Student: The target is an LprI family lysozyme inhibitor protein from Colwellia.

Target sequence: MINKRTISSVLIFTYQLLSAPVYAHDPLDACLEVEQTAKSQSLCLDNLKEVVERELQTWINTHILNLEEKITATWRPAALKLFRRSESDFVAFREHECRWQYFATPPEKSATLTYKRCYILITQNRIDQLSKTL

Starting binder: DDDDDDDDLSDKEYKKIFKEIAKAYKSIRKLIAKNPEAAKKNPAVIARAKAAFIAAVQLYVKAYGKDKGAAKKVKKLVKKLLKLVLSLKQ

Co-folded model of the target and the binder:
């Protein structure tokens, strides 16, 4: 008999996020402190990378929603056009910034962890910026 | 659930996801109403509000251009969750 605790994939994902280690306050640091191997650290960072990317897209789409309403009210499309360009430039910047760090990593250290850590940190900072500029 | 089912939400699935997001919103509102200052400092409350907000925006994007009525309803929920999330950041 199947219980009716069926939760949408969105809410199940929310519970997984909430059960992540929180003793460092920073999920990035938690992945690196709790996991004992580079492989398990990298898997933890994969999950966090997907979480921050989803959050980034959420704030981007919220800005677009608001800017589209302003176009209806003011008939001035320039802000939306420049916002879309700014986000495209951000994605390119993030990739180039994290890729040079990847290739600069000495062979005795994990280039993969370096890239993922860079990606997450830069994305978290952009999320914070976007949340403050609505 | 990594990727490929984003383009196939049925009307039943939209309604189910919408109801669950709305329920999460109400639950978080109640928690904040009990102790607003403690809620602002509680990582679990913040994470739940962010997750509900993320889910609402994703549902809006999926409905946009496909079902104007559904998109309108979800947009109202997005705006409520946006206010909620912003109230927790200050």
């Amino acid at each position: 008999m199947i219980n009716k605790r069926t939760i949408s994939s969105v809410l199940i994902f929310t519970y997984q996020l909430l059960s992540a280690p929180v003793y460092a306050h920073d999920p990035l640091d938690a992945c690196l402190e709790v996991e004992q191997t580079a492989k398990s650290q990298s898997l933890c960072l994969d999950n966090l990378k997907e979480v921050v990317e989803r959050e980034l897209q959420t704030w981007i789409n919220t800005h677009i929603l608001n800017l589209e309403e302003k176009i209806t009210a003011t008939w001035r499309p320039a802000a939306l056009k420049l916002f879309r360009r700014s986000e495209s430039d951000f994605v390119a910047f993030r990739e180039h910034e994290c890729r040079w760090q990847y290739f600069a990593t000495p062979p005795e250290k994990s280039a993969t962890l370096t890239y993922k850590r860079c990606y997450i940190l830069i994305t978290q900072n952009r999320i914070d910026q976007l949340s403050k500029t609505l | 659930d990594d990727d490929d089912d984003d383009d196939d939400l049925s009307d039943k699935e939209y309604k189910k996801i919408f109801k669950e997001i709305a329920k999460a919103y109400k639950s978080i509102r109640k928690l904040i109403a009990k102790n607003p200052e403690a809620a602002k400092k509680n990582p679990a409350v913040i994470a739940r509000a962010k997750a509900a907000f993320i889910a609402a925006v994703q549902l809006y994007v999926k409905a946009y251009g496909k079902d104007k009525g559904a998109a309108k309803k979800v947009k109202k929920l997005v705006k409520k969750l946006l206010k909620l999330v912003l109230s927790l950041k200050q």

The structures and binding effects are all computed estimates that experiments would have to confirm.

What does the first step, Phe53→Tyr with Ala55→Ser in the binder, do?

Tutor: Predicted affinity decreases sharply. In the binder's third helix, Phe53 rests against the target's Thr58, Trp59 and Thr62, while Ala55 makes no lasting contact. The variant cannot be placed reliably. Tyrosine's hydroxyl may suit that patch poorly, though either swap could be responsible. The start remains the working design.

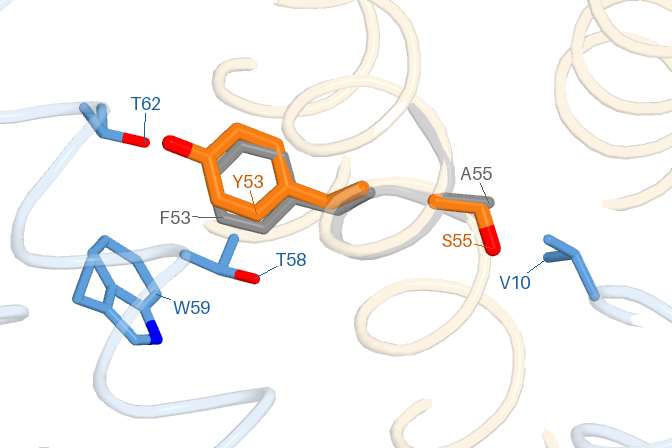
Phe53→Tyr and Ala55→Ser are overlaid on the earlier pose near target Thr58, Trp59 and Thr62, with old side chains gray, new ones orange and target residues blue. In every panel, a dashed line is a polar contact in that particular model; the text goes by what most predictions agree on, which may be fewer bonds.

Student: What about Lys50→Arg with Ala51→Glu, in the same helix?

Tutor: This pair is predicted to boost binding, and both swaps are kept. Arg50 forms a salt bridge with the target's Glu55, as lysine did, and position 51 stays off the target. The pose shifts, and arginine's broad charged group may engage glutamate better, but neither swap is isolated.

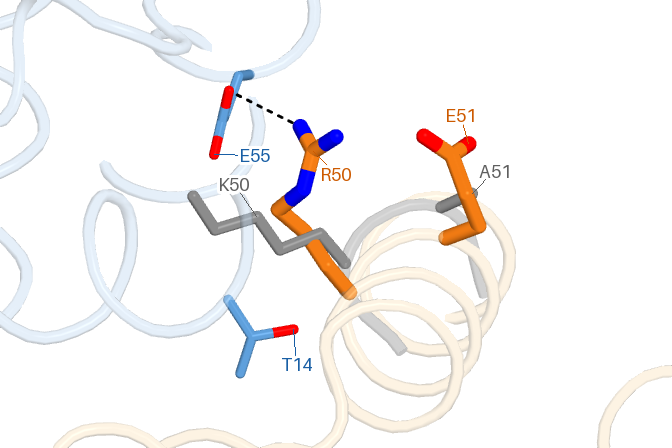
Lys50→Arg and Ala51→Glu are shown with target Thr14 and Glu55.

Student: And Val57→Met, further along that helix?

Tutor: It is predicted to bind more tightly and becomes the working design. Valine touches only the target's Thr58, whereas methionine also reaches Asn61 and Thr62. As the pose adjusts, binder Val61 leaves target Asn61, and binder Lys75 loses some packing against Glu69. The longer, flexible side chain apparently more than compensates.

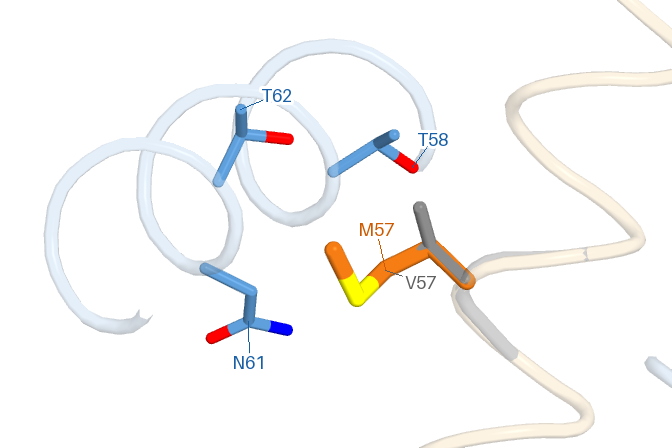
Val57→Met appears beside target Thr58, Asn61 and Thr62, with the old binder laid onto the new pose.

Student: How does Phe53→Met with Leu82→Phe fare?

Tutor: It is expected to reduce affinity greatly, so both swaps are dropped. Leu82, in the fourth helix, lies against the target's Trp59, Thr62 and Leu134, adjoining the patch under Phe53. No dependable pose emerges afterward. Removing a ring at 53 or crowding one in at 82 could spoil the fit.

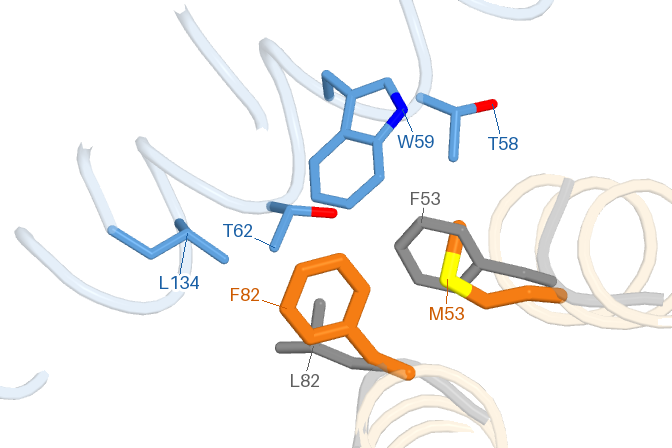
Phe53→Met and Leu82→Phe are overlaid on the earlier pose by target Thr58, Trp59, Thr62 and Leu134.

Student: What happens with Asp6→Phe, in the binder's acidic tail?

Tutor: Predicted affinity is essentially unchanged. Neither side chain holds on to the target. The pose moves and binder Glu51 gains a salt bridge with target Arg54, without a clear benefit. Asp6 stays.

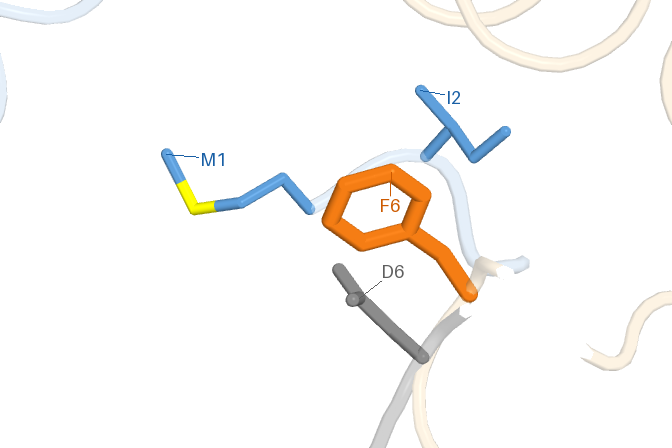
Asp6→Phe is shown near target Met1 and Ile2, with the old binder laid onto the new pose.

Student: And Pro43→Val with Phe53→Leu?

Tutor: That variant is predicted to bind far more weakly and is set aside. Pro43, early in the third helix, touches the target's Val22, and Phe53 covers the Trp59 patch. With both replaced, the binder's placement is uncertain. Leucine is hydrophobic but may not substitute for a flat ring, although losing proline could also matter.

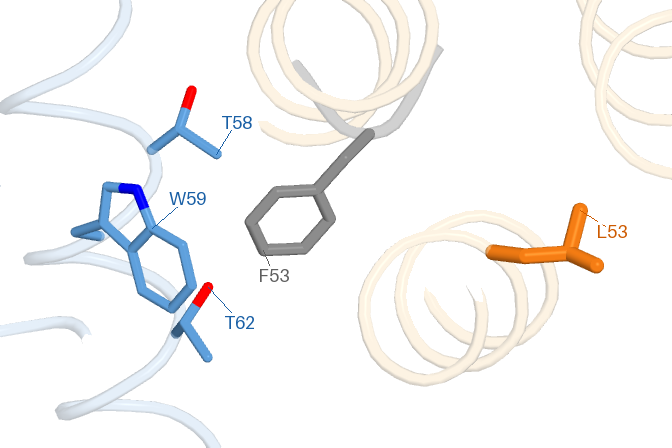
Phe53→Leu is overlaid on the earlier pose beside target Thr58, Trp59 and Thr62.

Student: What comes of Ala24→Ser with Leu82→Ile?

Tutor: Predicted binding stays about level, and neither swap is adopted. Position 24, in the first helix, has no steady target contact either way. In a shifted pose, Ile82 retains the target's Thr62 but loses Trp59 and Leu134. Those contacts seem dispensable here, perhaps because a similarly sized aliphatic side chain fits well enough.

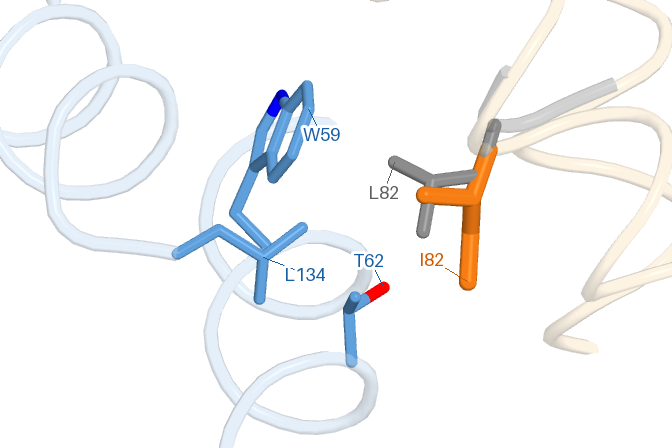
Leu82→Ile is shown with target Trp59, Thr62 and Leu134.

Student: How about Lys75→Arg with Lys79→Ala, in the fourth helix?

Tutor: They are predicted to diminish binding severely, so the lysines stay. Both lysines form salt bridges with the target's Glu69, and Lys75 also leans on Leu65. The variant has no trustworthy pose. Alanine removes a charge and arginine reshapes one, and either might disturb the pairing.

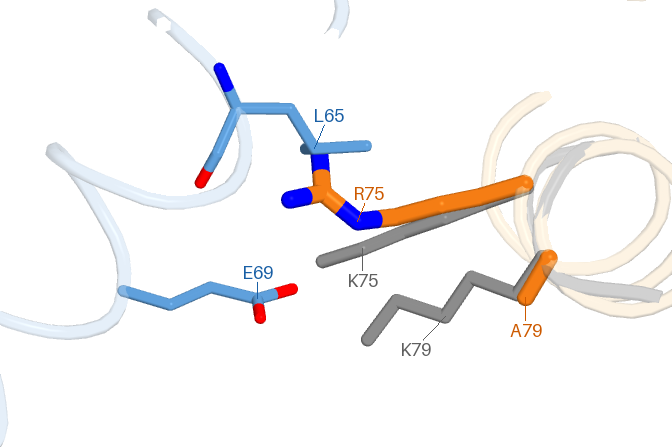
Lys75→Arg and Lys79→Ala are overlaid on the earlier pose near target Leu65 and Glu69.

Student: What does Ile21→Phe with Lys89→Ser give?

Tutor: Predicted affinity decreases steeply, and the working design stands. Ile21, in the first helix, makes no regular target contact, while Lys89, near the binder's end, touches the target's Ser131. No convincing pose remains. Serine may be too short, or phenylalanine may disrupt the binder's own packing.

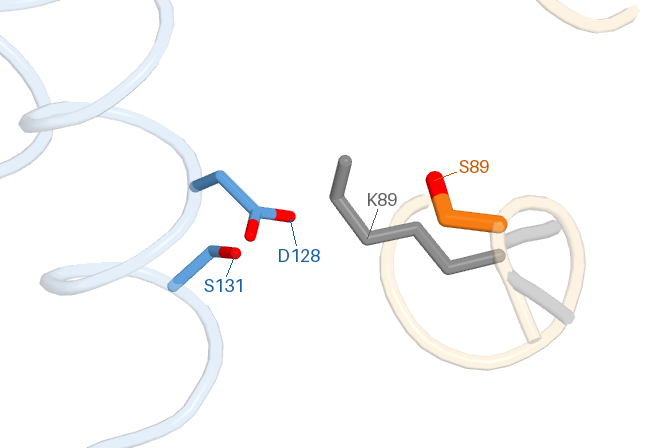
Lys89→Ser is shown with target Asp128 and Ser131.

Student: And Lys89→Arg by itself?

Tutor: It is expected to leave affinity much the same. With a shift in pose, arginine preserves the packing on target Ser131 and adds a hydrogen bond to it, plus a salt bridge with Asp128. Exposed polar contacts may gain little because they compete with water. Lys89 is retained.

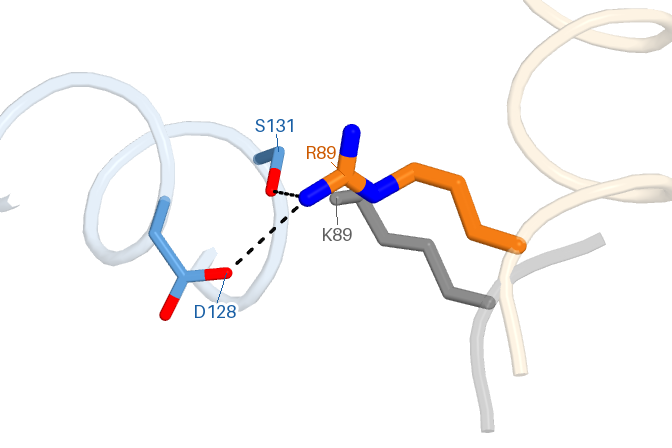
Lys89→Arg appears beside target Asp128 and Ser131.

Student: What about Asp6→Gln with Glu20→Gln?

Tutor: Predicted affinity barely moves, so neither is kept. These swaps remove negative charges from the tail and first helix. Although the pose shifts, neither position engages the target before or after, which probably explains the indifference.

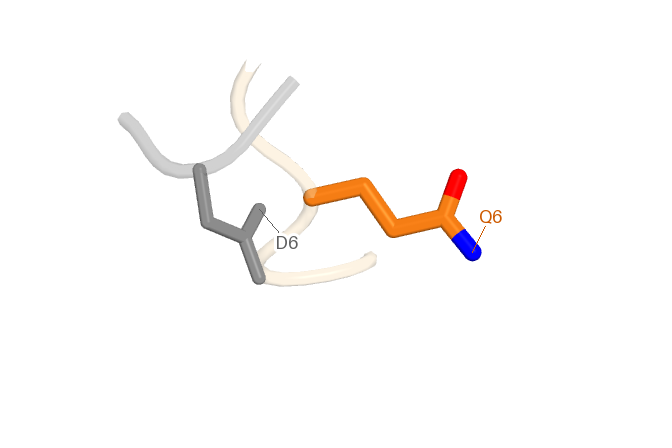
Asp6→Gln is shown with the old binder laid onto the new pose and no target residue close enough to draw.

Student: How does Lys75→Leu do alone?

Tutor: It is predicted to bind much more weakly and is discarded. Lysine offers its hydrocarbon stem to the target's Leu65 and its charged tip to Glu69. Leucine cannot form that salt bridge and only grazes Leu65 in the shifted pose. This suggests that both reach and charge matter here.

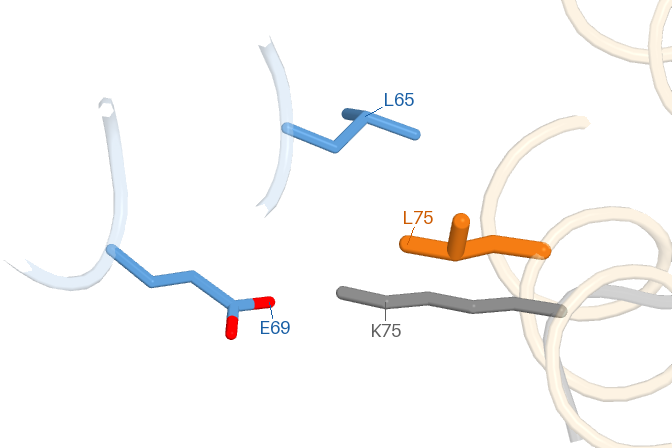
Lys75→Leu is shown with target Leu65 and Glu69.

Student: What about Val45→Leu with Gln58→Glu, in the third helix?

Tutor: The pair is expected to enhance affinity, and both swaps join the working design. Gln58 merely brushes the target's Ser9, Phe13 and Arg54. As the pose shifts, negatively charged Glu58 forms a salt bridge with that arginine. This is a plausible cause, since position 45 stays clear of the target, but an indirect contribution from Leu45 remains possible.

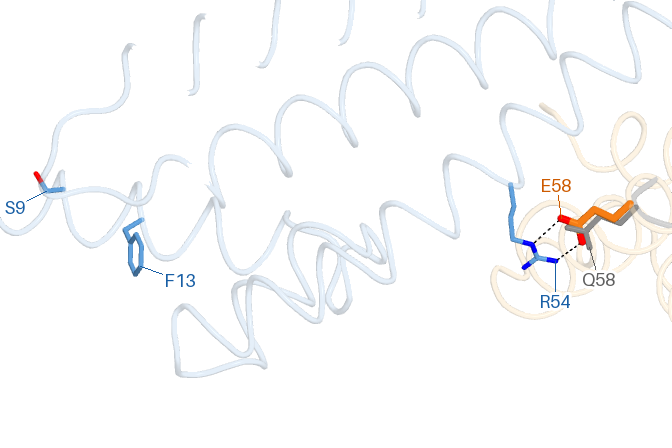
Gln58→Glu appears with target Ser9, Phe13 and Arg54.

Student: And the binder's Ile54→Arg?

Tutor: That swap is predicted to diminish binding greatly, so Ile54 stays. Isoleucine nestles against the target's Arg54, Glu55 and Thr58. The variant adopts a different pose, with its new arginine bridging to target Glu68. A long positive side chain probably fits badly beside the target's own arginine, and the new bridge does not compensate.

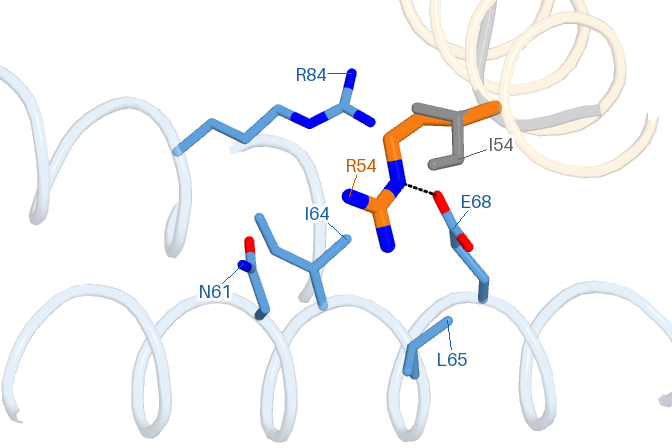
Ile54→Arg is shown near target Asn61, Leu65 and Glu68, with the old binder laid onto the new pose.

Student: What does Asp6→Phe do when paired with Asn42→Asp?

Tutor: There is no appreciable change in predicted affinity. Both positions lie in loops and lack steady target contacts with either side chain. The working design stays as it is.

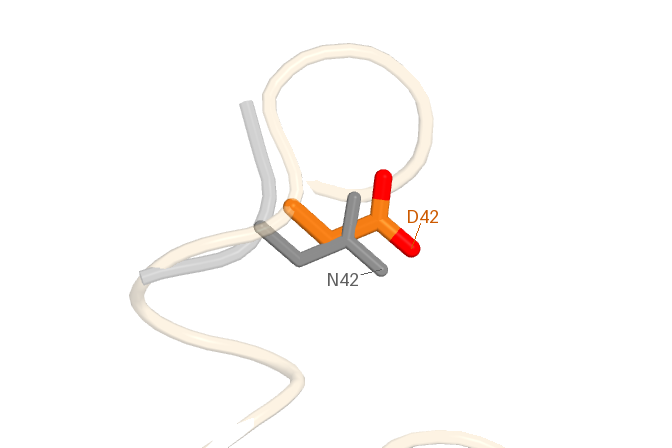
Asn42→Asp is shown with no target residue close enough to draw.

Student: And Asp3→Tyr with Asp5→Ile, in the tail?

Tutor: Predicted affinity decreases drastically, and both are dropped. Neither aspartate makes a lasting target contact, yet the variant has no reliable pose. The contacts do not explain this result.

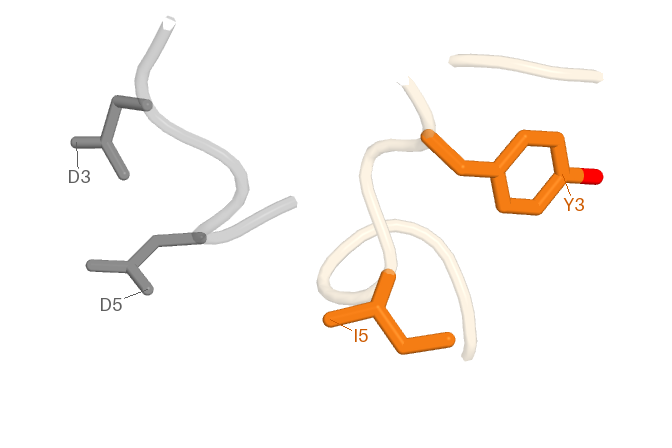
Asp3→Tyr and Asp5→Ile are overlaid on the earlier pose, with no target residue close enough to draw.

Student: Which design comes out best overall?

Tutor: The one carrying Val45→Leu, Lys50→Arg, Ala51→Glu, Val57→Met and Gln58→Glu. It is predicted to bind far more tightly than the start, with a confidently modelled interface.

Final binder: DDDDDDDDLSDKEYKKIFKEIAKAYKSIRKLIAKNPEAAKKNPALIARAREAFIAAMELYVKAYGKDKGAAKKVKKLVKKLLKLVLSLKQ

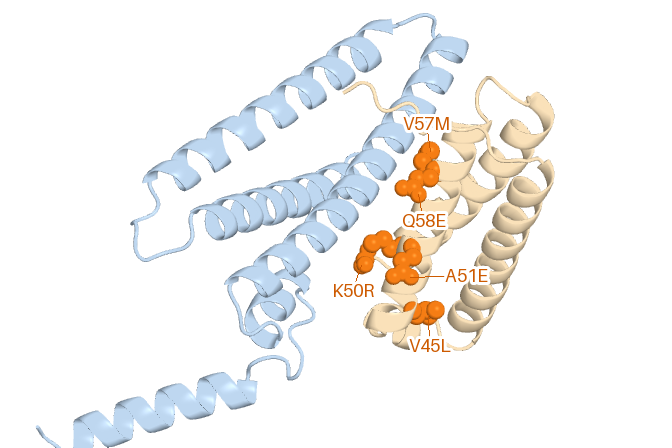
The final complex shows the target in pale blue and the binder in pale orange, with side chains that differ from the start as orange spheres.

Student: So what does this target want from a binder?

Tutor: The predictions favor hydrophobic packing from the third and fourth helices over the target's Thr58, Trp59 and Thr62. That means aromatic Phe53, branched Ile54, long and flexible Met57, and an aliphatic residue at 82. Binder Val85 and Leu86 also cover Trp59, and Tyr60 meets Leu65, though these are never varied.

Around that core, the predictions favor complementary charges: binder Arg50 for target Glu55, Glu58 for Arg54, and Lys75 and Lys79 for Glu69. Lysine or arginine serves at 89, by target Ser131.

They argue against arginine at 54 and leucine at 75. Replacing Phe53, shortening Lys79 or Lys89, enlarging Leu82 and putting hydrophobic residues at 3 and 5 also look risky, although that evidence comes only from paired swaps.